# Designing a Strand-Pairing Minibinder for an Alpha/Beta Hydrolase

The target is an alpha/beta fold hydrolase from Actinoplanes, and the sequence shown may be only one domain of it. The binder is a 79-residue minibinder.

Target sequence: MEQNWPVQRVPAADGAEIVLHSIGTGPGIIVVHGGGVTIEMYRRLAIRLADRFAVHLYNRRGRADAAARAEPYDGEQDIDDLATLLAHTGARNVIGHSGGGFIALRAAKRRLPIDRLALYDAAVQVNSLSPFG

Starting design: QFFLSLGDLVIDLSDLSPNLTVYAFLERDDDGFFNSELIIVLRDGDDSEVERFVREVRDRFGIDAERRGNTLIYRFRFR

Predicted complex (target, then binder):
């Protein structure tokens, strides 16, 4: 049986559209994907969690169904998008993979409303000037 | 600022070994602090490599690991 993934279109702070794919019910989890991938990598993980959590996937700017990245890119846009989704969904849990892990860490440091954060294979930033480059 | 981000710590640790895999689990407690578990896997770590890494982290950052073979667990709490 194929899973149905309700889609919501959420306006970001700059007016661009975030396309949110969700499954499950319960406390919310937002997944921030890593470099070189899309939300397709995490659909099986989301399905495994869906009986206990409302899992929210979205493609970051410049990927798949997402809006383009702003020029010049400084990484704040990714954090602002996560902030928008935390407010919209009421989710307080974040999973960050690779570069998405670094975004999630910066969100927590900025004191966005995150209660639990799991980082998997978090990206190591050698230079603070280009954490997303 | 005396608050160090977890990302800065991971960057500093990666200088000690090129073969790290890093996991972190953070949970905010009622006082607003994150209780954190940083799990580091040293993929090419024979015993001397792992011991050197643990010693360097202790010398640089004043923290100790719980060791399970090539896996190191650091626990700390920050605001």
């Amino acid at each position: 049986m194929e899973q149905n993934w309700p889609v919501q279109r959420v306006p970001a702070a700059d007016g661009a559209e975030i396309v949110l794919h969700s499954i499950g019910t319960g406390p919310g989890i937002i997944v921030v994907h890593g470099g070189g991938v899309t939300i397709e990598m995490y659909r099986r993980l989301a399905i495994r969690l869906a009986d206990r959590f409302a899992v929210h996937l979205y493609n970051r700017r410049g990927r798949a169904d997402a809006a383009a990245r702003a020029e010049p890119y400084d990484g704040e846009q990714d954090i602002d998008d996560l902030a928008t989704l935390l407010a919209h969904t009421g989710a307080r849990n974040v999973i960050g993979h690779s570069g998405g892990g670094f975004i999630a860490l910066r969100a927590a440091k900025r004191r966005l409303p995150i209660d639990r954060l799991a980082l998997y294979d978090a990206a190591v930033q050698v230079n603070s000037l280009s954490p997303f480059g | 600022q005396f608050f160090l981000s977890l990302g800065d710590l991971v960057i500093d640790l990666s200088d000690l070994s090129p073969n790290l895999t890093v996991y972190a689990f953070l949970e905010r407690d009622d006082d607003g602090f994150f209780n954190s578990e940083l799990i580091i896997v040293l993929r090419d770590g024979d015993d001397s490599e792992v011991e050197r890494f643990v010693r360097e982290v202790r010398d640089r950052f004043g923290i100790d690991a719980e060791r399970r073979g090539n896996t190191l667990i650091y626990r700390f709490r920050f605001r």

All structures here are modelled, and each change in binding is how a structure prediction model rates that variant's interface; nothing has been measured.

In the starting design, the binder's strand 1 lies along the target's strand from Arg116 to Tyr120, running the opposite way. Binder residues Val22, Ala24, Leu26 and Arg28 make backbone hydrogen bonds to target Asp121, Leu119, Leu117 and Asp115. Between them, binder Phe25 packs against target Ala118, and binder Glu27 forms a salt bridge with target Arg116. The Arg28 side chain also hydrogen-bonds to the backbone of target Ile114. At the edges, binder Phe3 touches target Lys109 and binder Phe34 touches target Ala108.

## V22A and Y23H

Q: Val22 and Tyr23 are neighbors near the beginning of the binder's strand 1. What happens when the first becomes alanine and the second histidine?

A: Predicted binding is improved, and both edits are carried forward. Ala22 keeps the backbone hydrogen bond to target Asp121 and adds one to Ala122. Tyr23 packed on target Tyr120; His23 instead packs on Asp121, and its side chain hydrogen-bonds to that residue's backbone. Binder Thr21 now touches Asp121 too. A polar ring probably suits this polar spot, though the two edits are not separated.

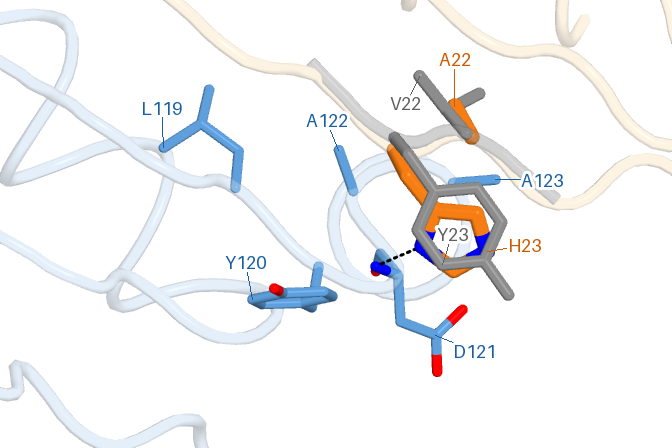
Close-up of V22A and Y23H, old side chains gray and new ones orange, with target Leu119, Tyr120, Asp121, Ala122 and Ala123 in blue. Dashes in these pictures mark polar contacts in a single prediction; only those that persist from model to model count as bonds in the text.

## S14F and A24M

Q: Ser14 is in the binder's helix 1, and Ala24 is in the middle of strand 1. Does the binder gain from larger side chains at both, phenylalanine and methionine?

A: The calculation strongly disfavors this design, so the best design so far stands. Ser14 had packed on target Val126, while Ala24 paired with target Leu119 through its backbone and packed on it. With both edits, the model no longer settles on a binding pose, so no new contacts can be read. Bulk may be the problem, since both new side chains are much larger, but the pair cannot be split.

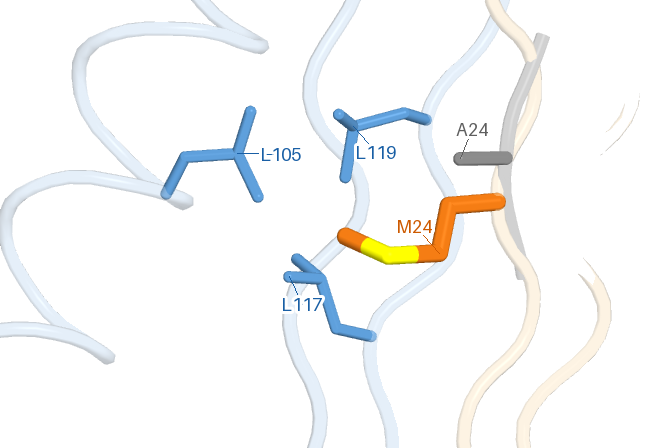
Close-up of A24M with target Leu105, Leu117 and Leu119.

## A24P and E27I

Q: Both residues belong to the binder's strand 1. How does the interface respond to proline at 24 and isoleucine at 27?

A: Predicted affinity is far lower, and neither edit is kept. Before, Ala24 held its backbone hydrogen bond to target Leu119, and Glu27 its salt bridge with target Arg116. Now the predicted pose is too uncertain to interpret. Proline lacks the backbone hydrogen that strand pairing often uses, and isoleucine has no charge to offer an arginine; either could contribute.

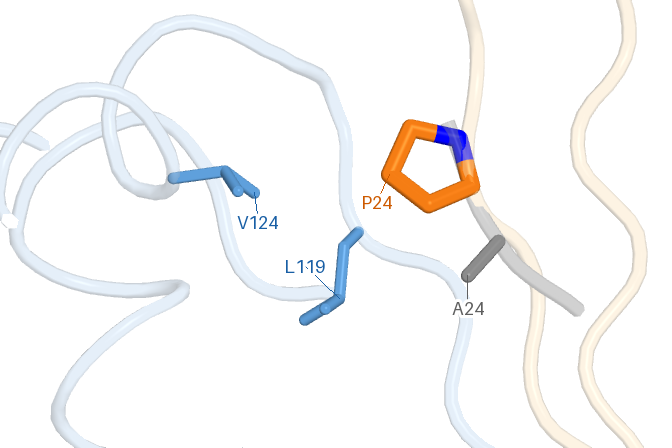
Close-up of A24P with target Leu119 and Val124.

## S5D, F25P and R28V

Q: Ser5 lies in the loop before helix 1, while Phe25 and Arg28 are in strand 1. What do aspartate, proline and valine do in their places?

A: This design is predicted to bind much more weakly, and the best design so far is unchanged. The old residues covered a wide stretch of target: Ser5 on Lys109, Phe25 on Ala118 and Tyr120, and Arg28 on Asp115, with its side chain hydrogen-bonded to the backbone of Ile114. The model finds no dependable arrangement for the new trio. Valine cannot replace arginine's charge or hydrogen bonding, but the blame cannot be divided among three edits.

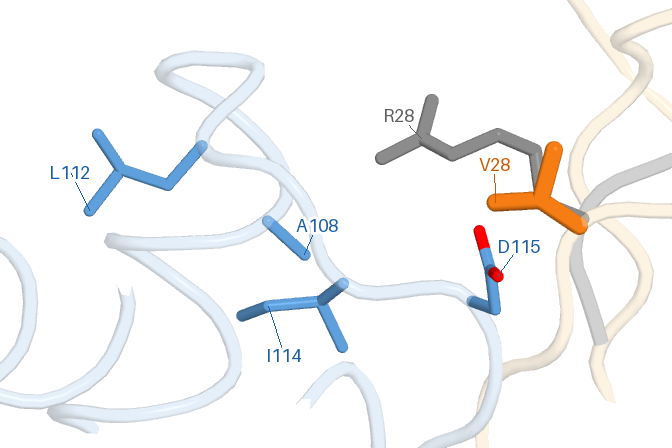
Close-up of R28V, laid onto the earlier design's pose, with target Ala108, Leu112, Ile114 and Asp115.

## P18Q, L26F and E27D

Q: Pro18 is in the loop ahead of strand 1; Leu26 and Glu27 are within the strand. Can the binder take glutamine, phenylalanine and aspartate here?

A: Predicted binding is reduced, and the three edits are dropped. Position 18 has no steady target contact before or after. Phe26 keeps the backbone hydrogen bond to target Leu117 and spreads its packing to Leu119. Glu27, however, had a salt bridge with target Arg116, and Asp27 makes only light contact with Arg116 and Asp115. Aspartate has the same charge on a shorter side chain, which may explain the loss. The whole pose also shifts, and binder Ser14 leaves target Val126, so the cause stays uncertain.

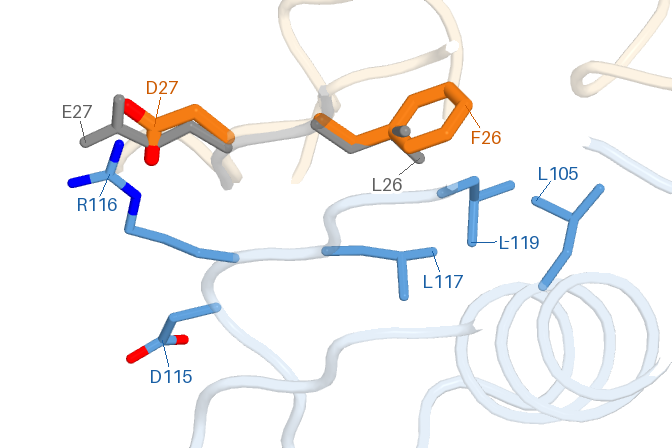
Close-up of L26F and E27D with target Leu105, Asp115, Arg116, Leu117 and Leu119.

## V10I

Q: Val10 is in the binder's helix 1. What does the slightly larger isoleucine do?

A: The calculation favors it, and this design becomes the best design so far. Val10 had only a slight contact with target Ala122; Ile10 packs on both Ala122 and Phe102. The likely reason is simple: a little more greasy surface meets a greasy patch. Binder Ser14 loses its packing on target Val126, yet the overall prediction still improves.

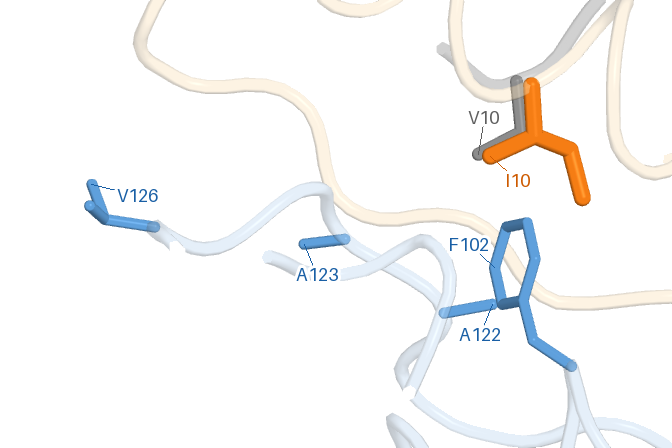
Close-up of V10I with target Phe102, Ala122, Ala123 and Val126.

## I11T, A22I and R28F

Q: Ile11 is in helix 1, and Ala22 and Arg28 are near opposite ends of strand 1. What follows from threonine, isoleucine and phenylalanine?

A: Predicted affinity drops sharply, and the edits are not kept. Ile11 had packed on target Phe102 and Val124, Ala22 had paired with Asp121 and Ala122, and Arg28 had bound Asp115 and the backbone of Ile114, despite lying near the like-charged Arg111. The model gives no trustworthy pose for the variant. Phenylalanine cannot supply arginine's charge beside Asp115, a plausible factor among three.

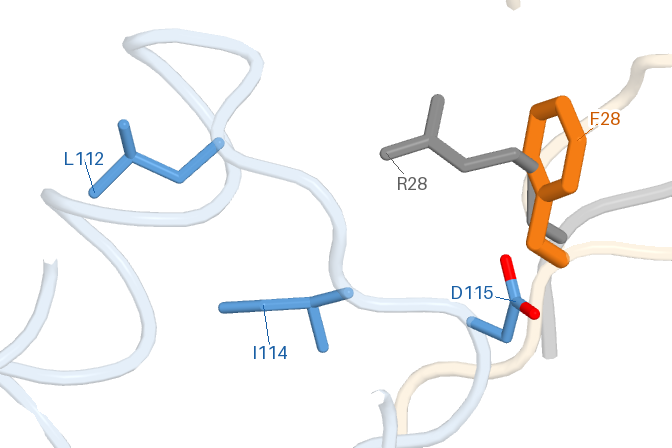
Close-up of R28F, laid onto the earlier design's pose, with target Leu112, Ile114 and Asp115.

## S14H, T21S and S36T

Q: Ser14 is in helix 1, Thr21 in strand 1 and Ser36 in strand 2. How does the binder fare with histidine, serine and threonine at these positions?

A: Predicted binding is improved, and all three edits join the best design so far. Ser14 made slight contact with target Val124, whereas His14 packs on it. Ser21 loosens the earlier contact with target Asp121, but binder His23 now packs there. Position 36 has no steady target contact in either version. Histidine's larger side chain may account for the added packing, though the gain belongs to the set.

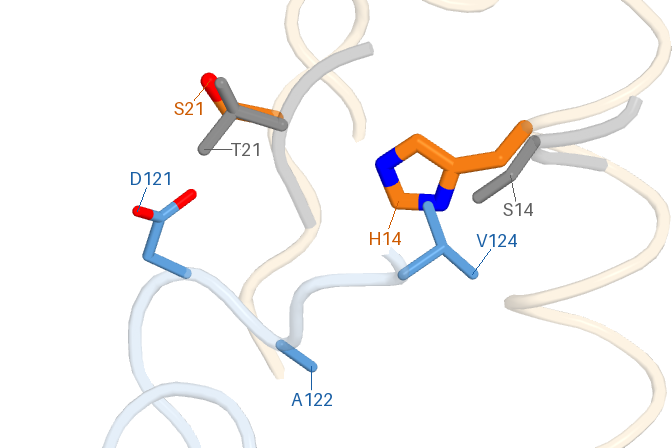
Close-up of S14H and T21S with target Asp121, Ala122 and Val124.

## F25M and L26F

Q: These neighbors sit in the middle of the binder's strand 1. Can methionine and phenylalanine stand in for phenylalanine and leucine?

A: The design is heavily disfavored by the calculation, and the previous residues stay. Phe25 had packed on target Ala118 and Tyr120, and Leu26 on target Leu117, with a backbone hydrogen bond there as well. With the edits, the predicted complex is no longer well defined. Methionine lacks the aromatic ring that Phe25 sets against the target, which may matter, but the edits are not tested apart.

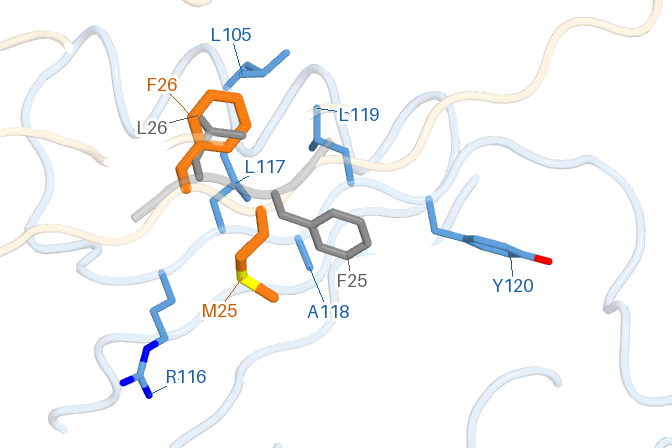
Close-up of F25M and L26F with target Leu105, Arg116, Leu117, Ala118, Leu119 and Tyr120.

## I10L and R28M

Q: Ile10 is in helix 1 and Arg28 is toward the end of strand 1. What is the effect of leucine and methionine?

A: Predicted affinity is lower, so the best design so far keeps both original residues. Leu10 still packs on target Phe102, as Ile10 did. Met28 keeps the backbone hydrogen bond to target Asp115 and packs on it, but the side-chain hydrogen bond to the backbone of Ile114 is gone. Methionine's lack of charge is a likely weakness next to an aspartate, although the leucine could also contribute.

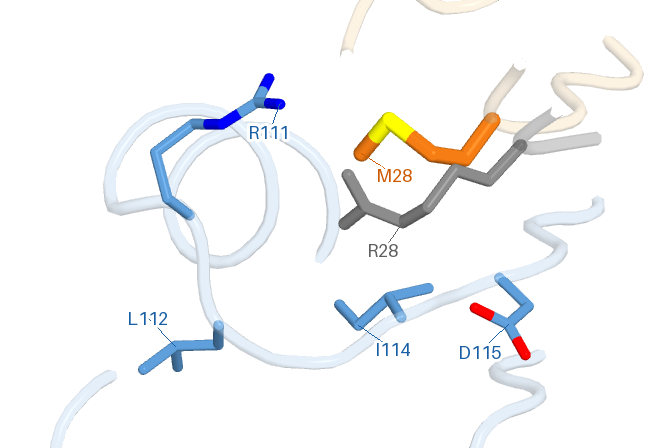
Close-up of R28M with target Arg111, Leu112, Ile114 and Asp115.

## E27P

Q: Glu27 is in the binder's strand 1. What happens when proline alone replaces it?

A: Predicted binding is greatly reduced, and the edit is discarded. Glu27 had packed on target Arg116 and formed a salt bridge with it; Pro27 makes only faint contact with Arg116 and Asp115. Its neighbors rearrange: binder Phe25 leaves target Ala118 and Tyr120 for Arg116, and binder Leu26 adds contact with Leu119. Losing the negative charge opposite an arginine is a probable cause.

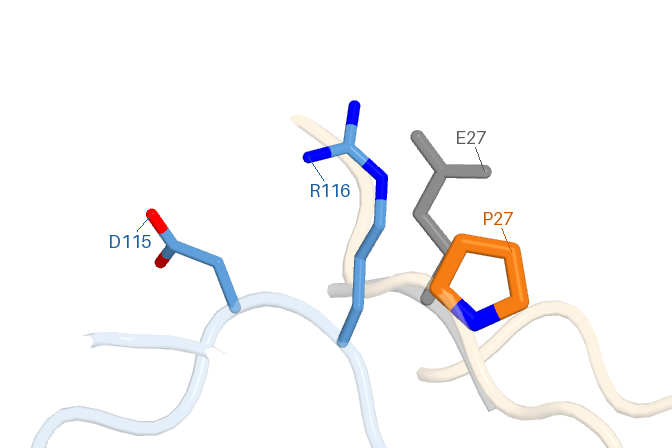
Close-up of E27P with target Asp115 and Arg116.

## I11A and R28K

Q: Ile11 is in helix 1 and Arg28 in strand 1. Does the interface notice alanine and lysine?

A: Predicted binding is essentially unchanged, so the best design so far stays as it was. Ala11 loses the packing on target Phe102 and only lightly meets Val124, and binder Ile10 also lets go of Phe102. Lys28 keeps the contacts with target Asp115 and the side-chain hydrogen bond to the backbone of Ile114, though it comes near the like-charged Arg92. Lysine shares arginine's positive charge, which probably helps it substitute. The contacts do not show why the lost packing costs so little.

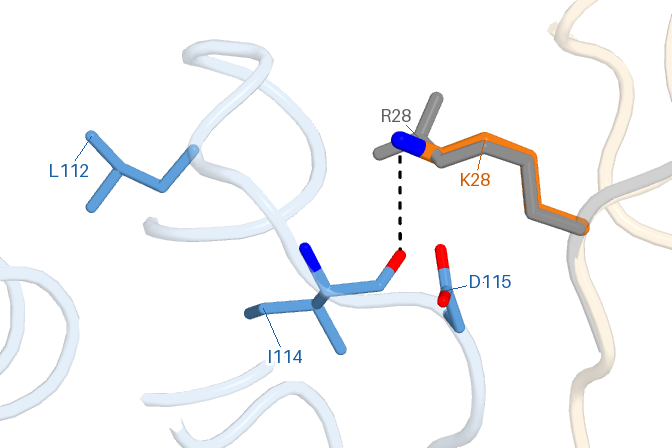
Close-up of R28K with target Leu112, Ile114 and Asp115.

## G7D and L38M

Q: Gly7 is at the start of helix 1 and Leu38 is in strand 2. What do aspartate and methionine bring?

A: This design is predicted to bind better and becomes the best design so far. Gly7 only grazed target Phe102 and Leu105. Asp7 packs on Phe102, Leu105 and Arg106 and forms salt bridges with Arg106 and Lys109. Position 38 has no steady target contact with either residue. A negative charge facing two positive ones is the likely reason, but this design alone does not isolate it.

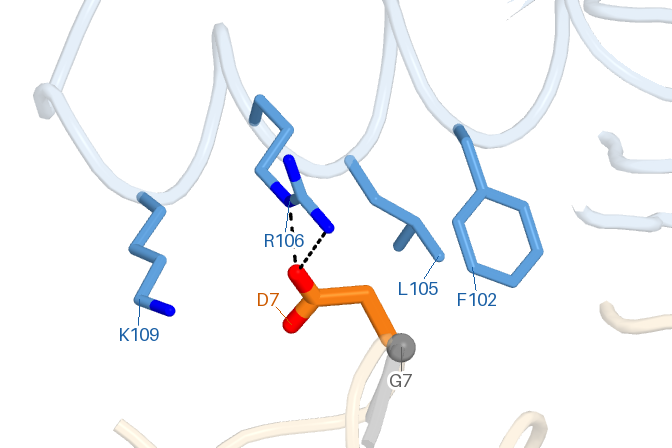
Close-up of G7D with target Phe102, Leu105, Arg106 and Lys109.

## D7G

Q: What if position 7 in helix 1 returns to glycine while Met38 stays?

A: Predicted affinity is lower, and Asp7 is retained. The salt bridges with target Arg106 and Lys109 vanish, leaving slight contact with Phe102 and Leu105. Binder Ile10 gains packing on target Ala122, which does not make up the difference. With nothing else changed, this comparison credits Asp7 itself, presumably through its charge.

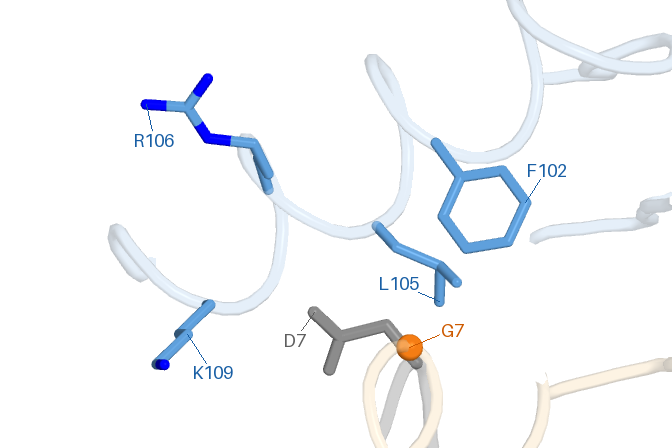
Close-up of D7G with target Phe102, Leu105, Arg106 and Lys109.

## E27F

Q: Glu27 in strand 1 is replaced by phenylalanine, with no other edit. Can a large aromatic do its job?

A: The calculation strongly disfavors the swap, and Glu27 remains. Phe27 still packs on target Arg116, but the salt bridge is lost. Contact alone therefore seems insufficient here; the missing negative charge is the likely difference.

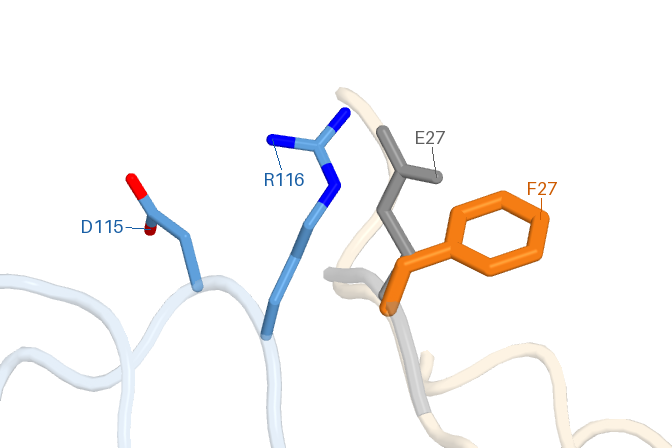
Close-up of E27F with target Asp115 and Arg116.

## D7N and L26G

Q: Asp7 is in helix 1 and Leu26 in strand 1. How does the binder respond to asparagine and glycine?

A: Predicted binding falls steeply, and neither edit is adopted. Asp7 had its salt bridges with target Arg106 and Lys109, and Leu26 its packing on and backbone hydrogen bond to target Leu117. The variant has no reliable predicted pose. Asparagine is similar in size to aspartate but uncharged, and glycine has no side chain to pack, so either edit could hurt.

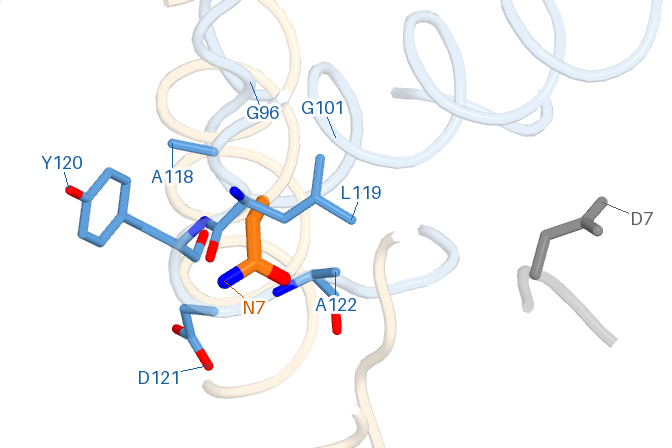
Close-up of D7N, laid onto the earlier design's pose, with target Gly96, Gly101, Ala118, Leu119, Tyr120, Asp121 and Ala122.

## S5D

Q: Ser5, in the loop before helix 1, becomes aspartate on its own. What does an acid do at this position?

A: Predicted binding is much reduced, and Ser5 is kept. Yet Asp5 still packs on target Lys109 and even gains a salt bridge with it. Elsewhere, binder Ile11 loses its packing on target Val124, while binder Leu26 picks up contact with Leu119. These contacts do not explain so large a drop.

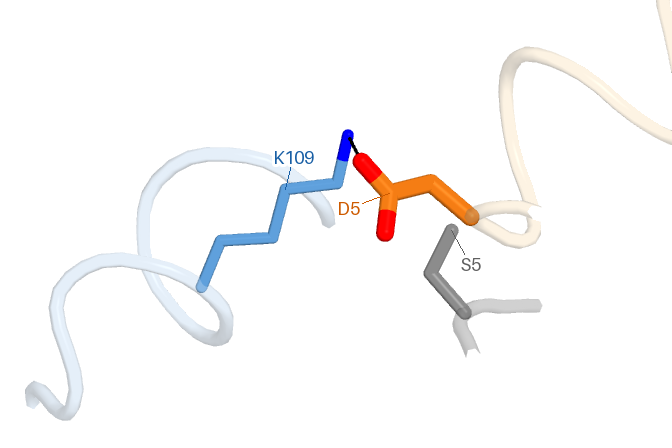
Close-up of S5D with target Lys109.

## The final design

The overall best is the design with V22A, Y23H, V10I, S14H, T21S, S36T, G7D and L38M. Its predicted binding is far better than that of the starting design, and the model is confident of its interface.

Final design: QFFLSLDDLIIDLHDLSPNLSAHAFLERDDDGFFNTEMIIVLRDGDDSEVERFVREVRDRFGIDAERRGNTLIYRFRFR

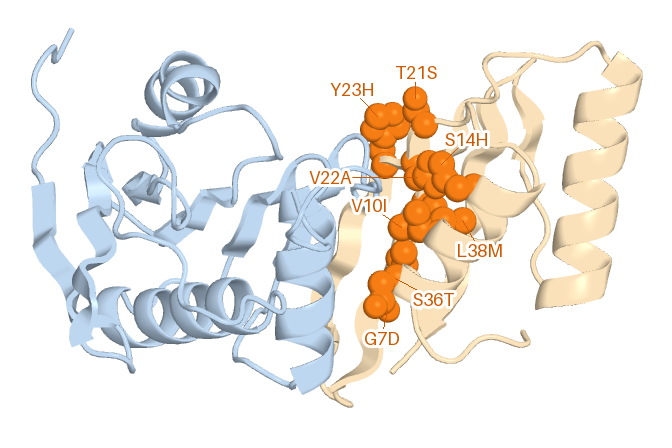
The whole final complex, target pale blue and binder pale orange, with side chains that differ from the start as orange spheres.

## What this target wants from a binder

The predictions favor a binder strand paired with the target's strand from Arg116 to Tyr120, supported by a helix near target Phe102 and Val124.

The clearest lesson is at binder position 27. Glutamate faces target Arg116, and proline or phenylalanine alone there is strongly disfavored. Isoleucine and the shorter aspartate also fared worse, but in company. The predictions favor an acid here, with glutamate's length probably helping.

At position 7, aspartate beats glycine in a direct comparison, consistent with its salt bridges to target Arg106 and Lys109. Acid is not welcome everywhere near Lys109, however: aspartate at position 5 is strongly disfavored, so serine is the safer choice.

Position 28 appears to want a positive side chain that reaches target Asp115 and the backbone of Ile114. Lysine held level alongside another edit, while valine, phenylalanine and methionine all appeared in weaker designs, never alone.

Along the middle of the strand, small Ala24, aromatic Phe25 and greasy Leu26 are the residues to keep. Every design that changed them did worse, though always with other edits. Proline is best avoided in this strand. Near the strand's start, Ala22 and His23 are favored as a pair beside target Asp121.

On the helix, isoleucine at position 10 improves on valine by itself, matching the greasy surface of target Phe102 and Ala122. His14 arrived in a favored set, so its own share is unknown. Ile11 packs well, but its importance is unsettled.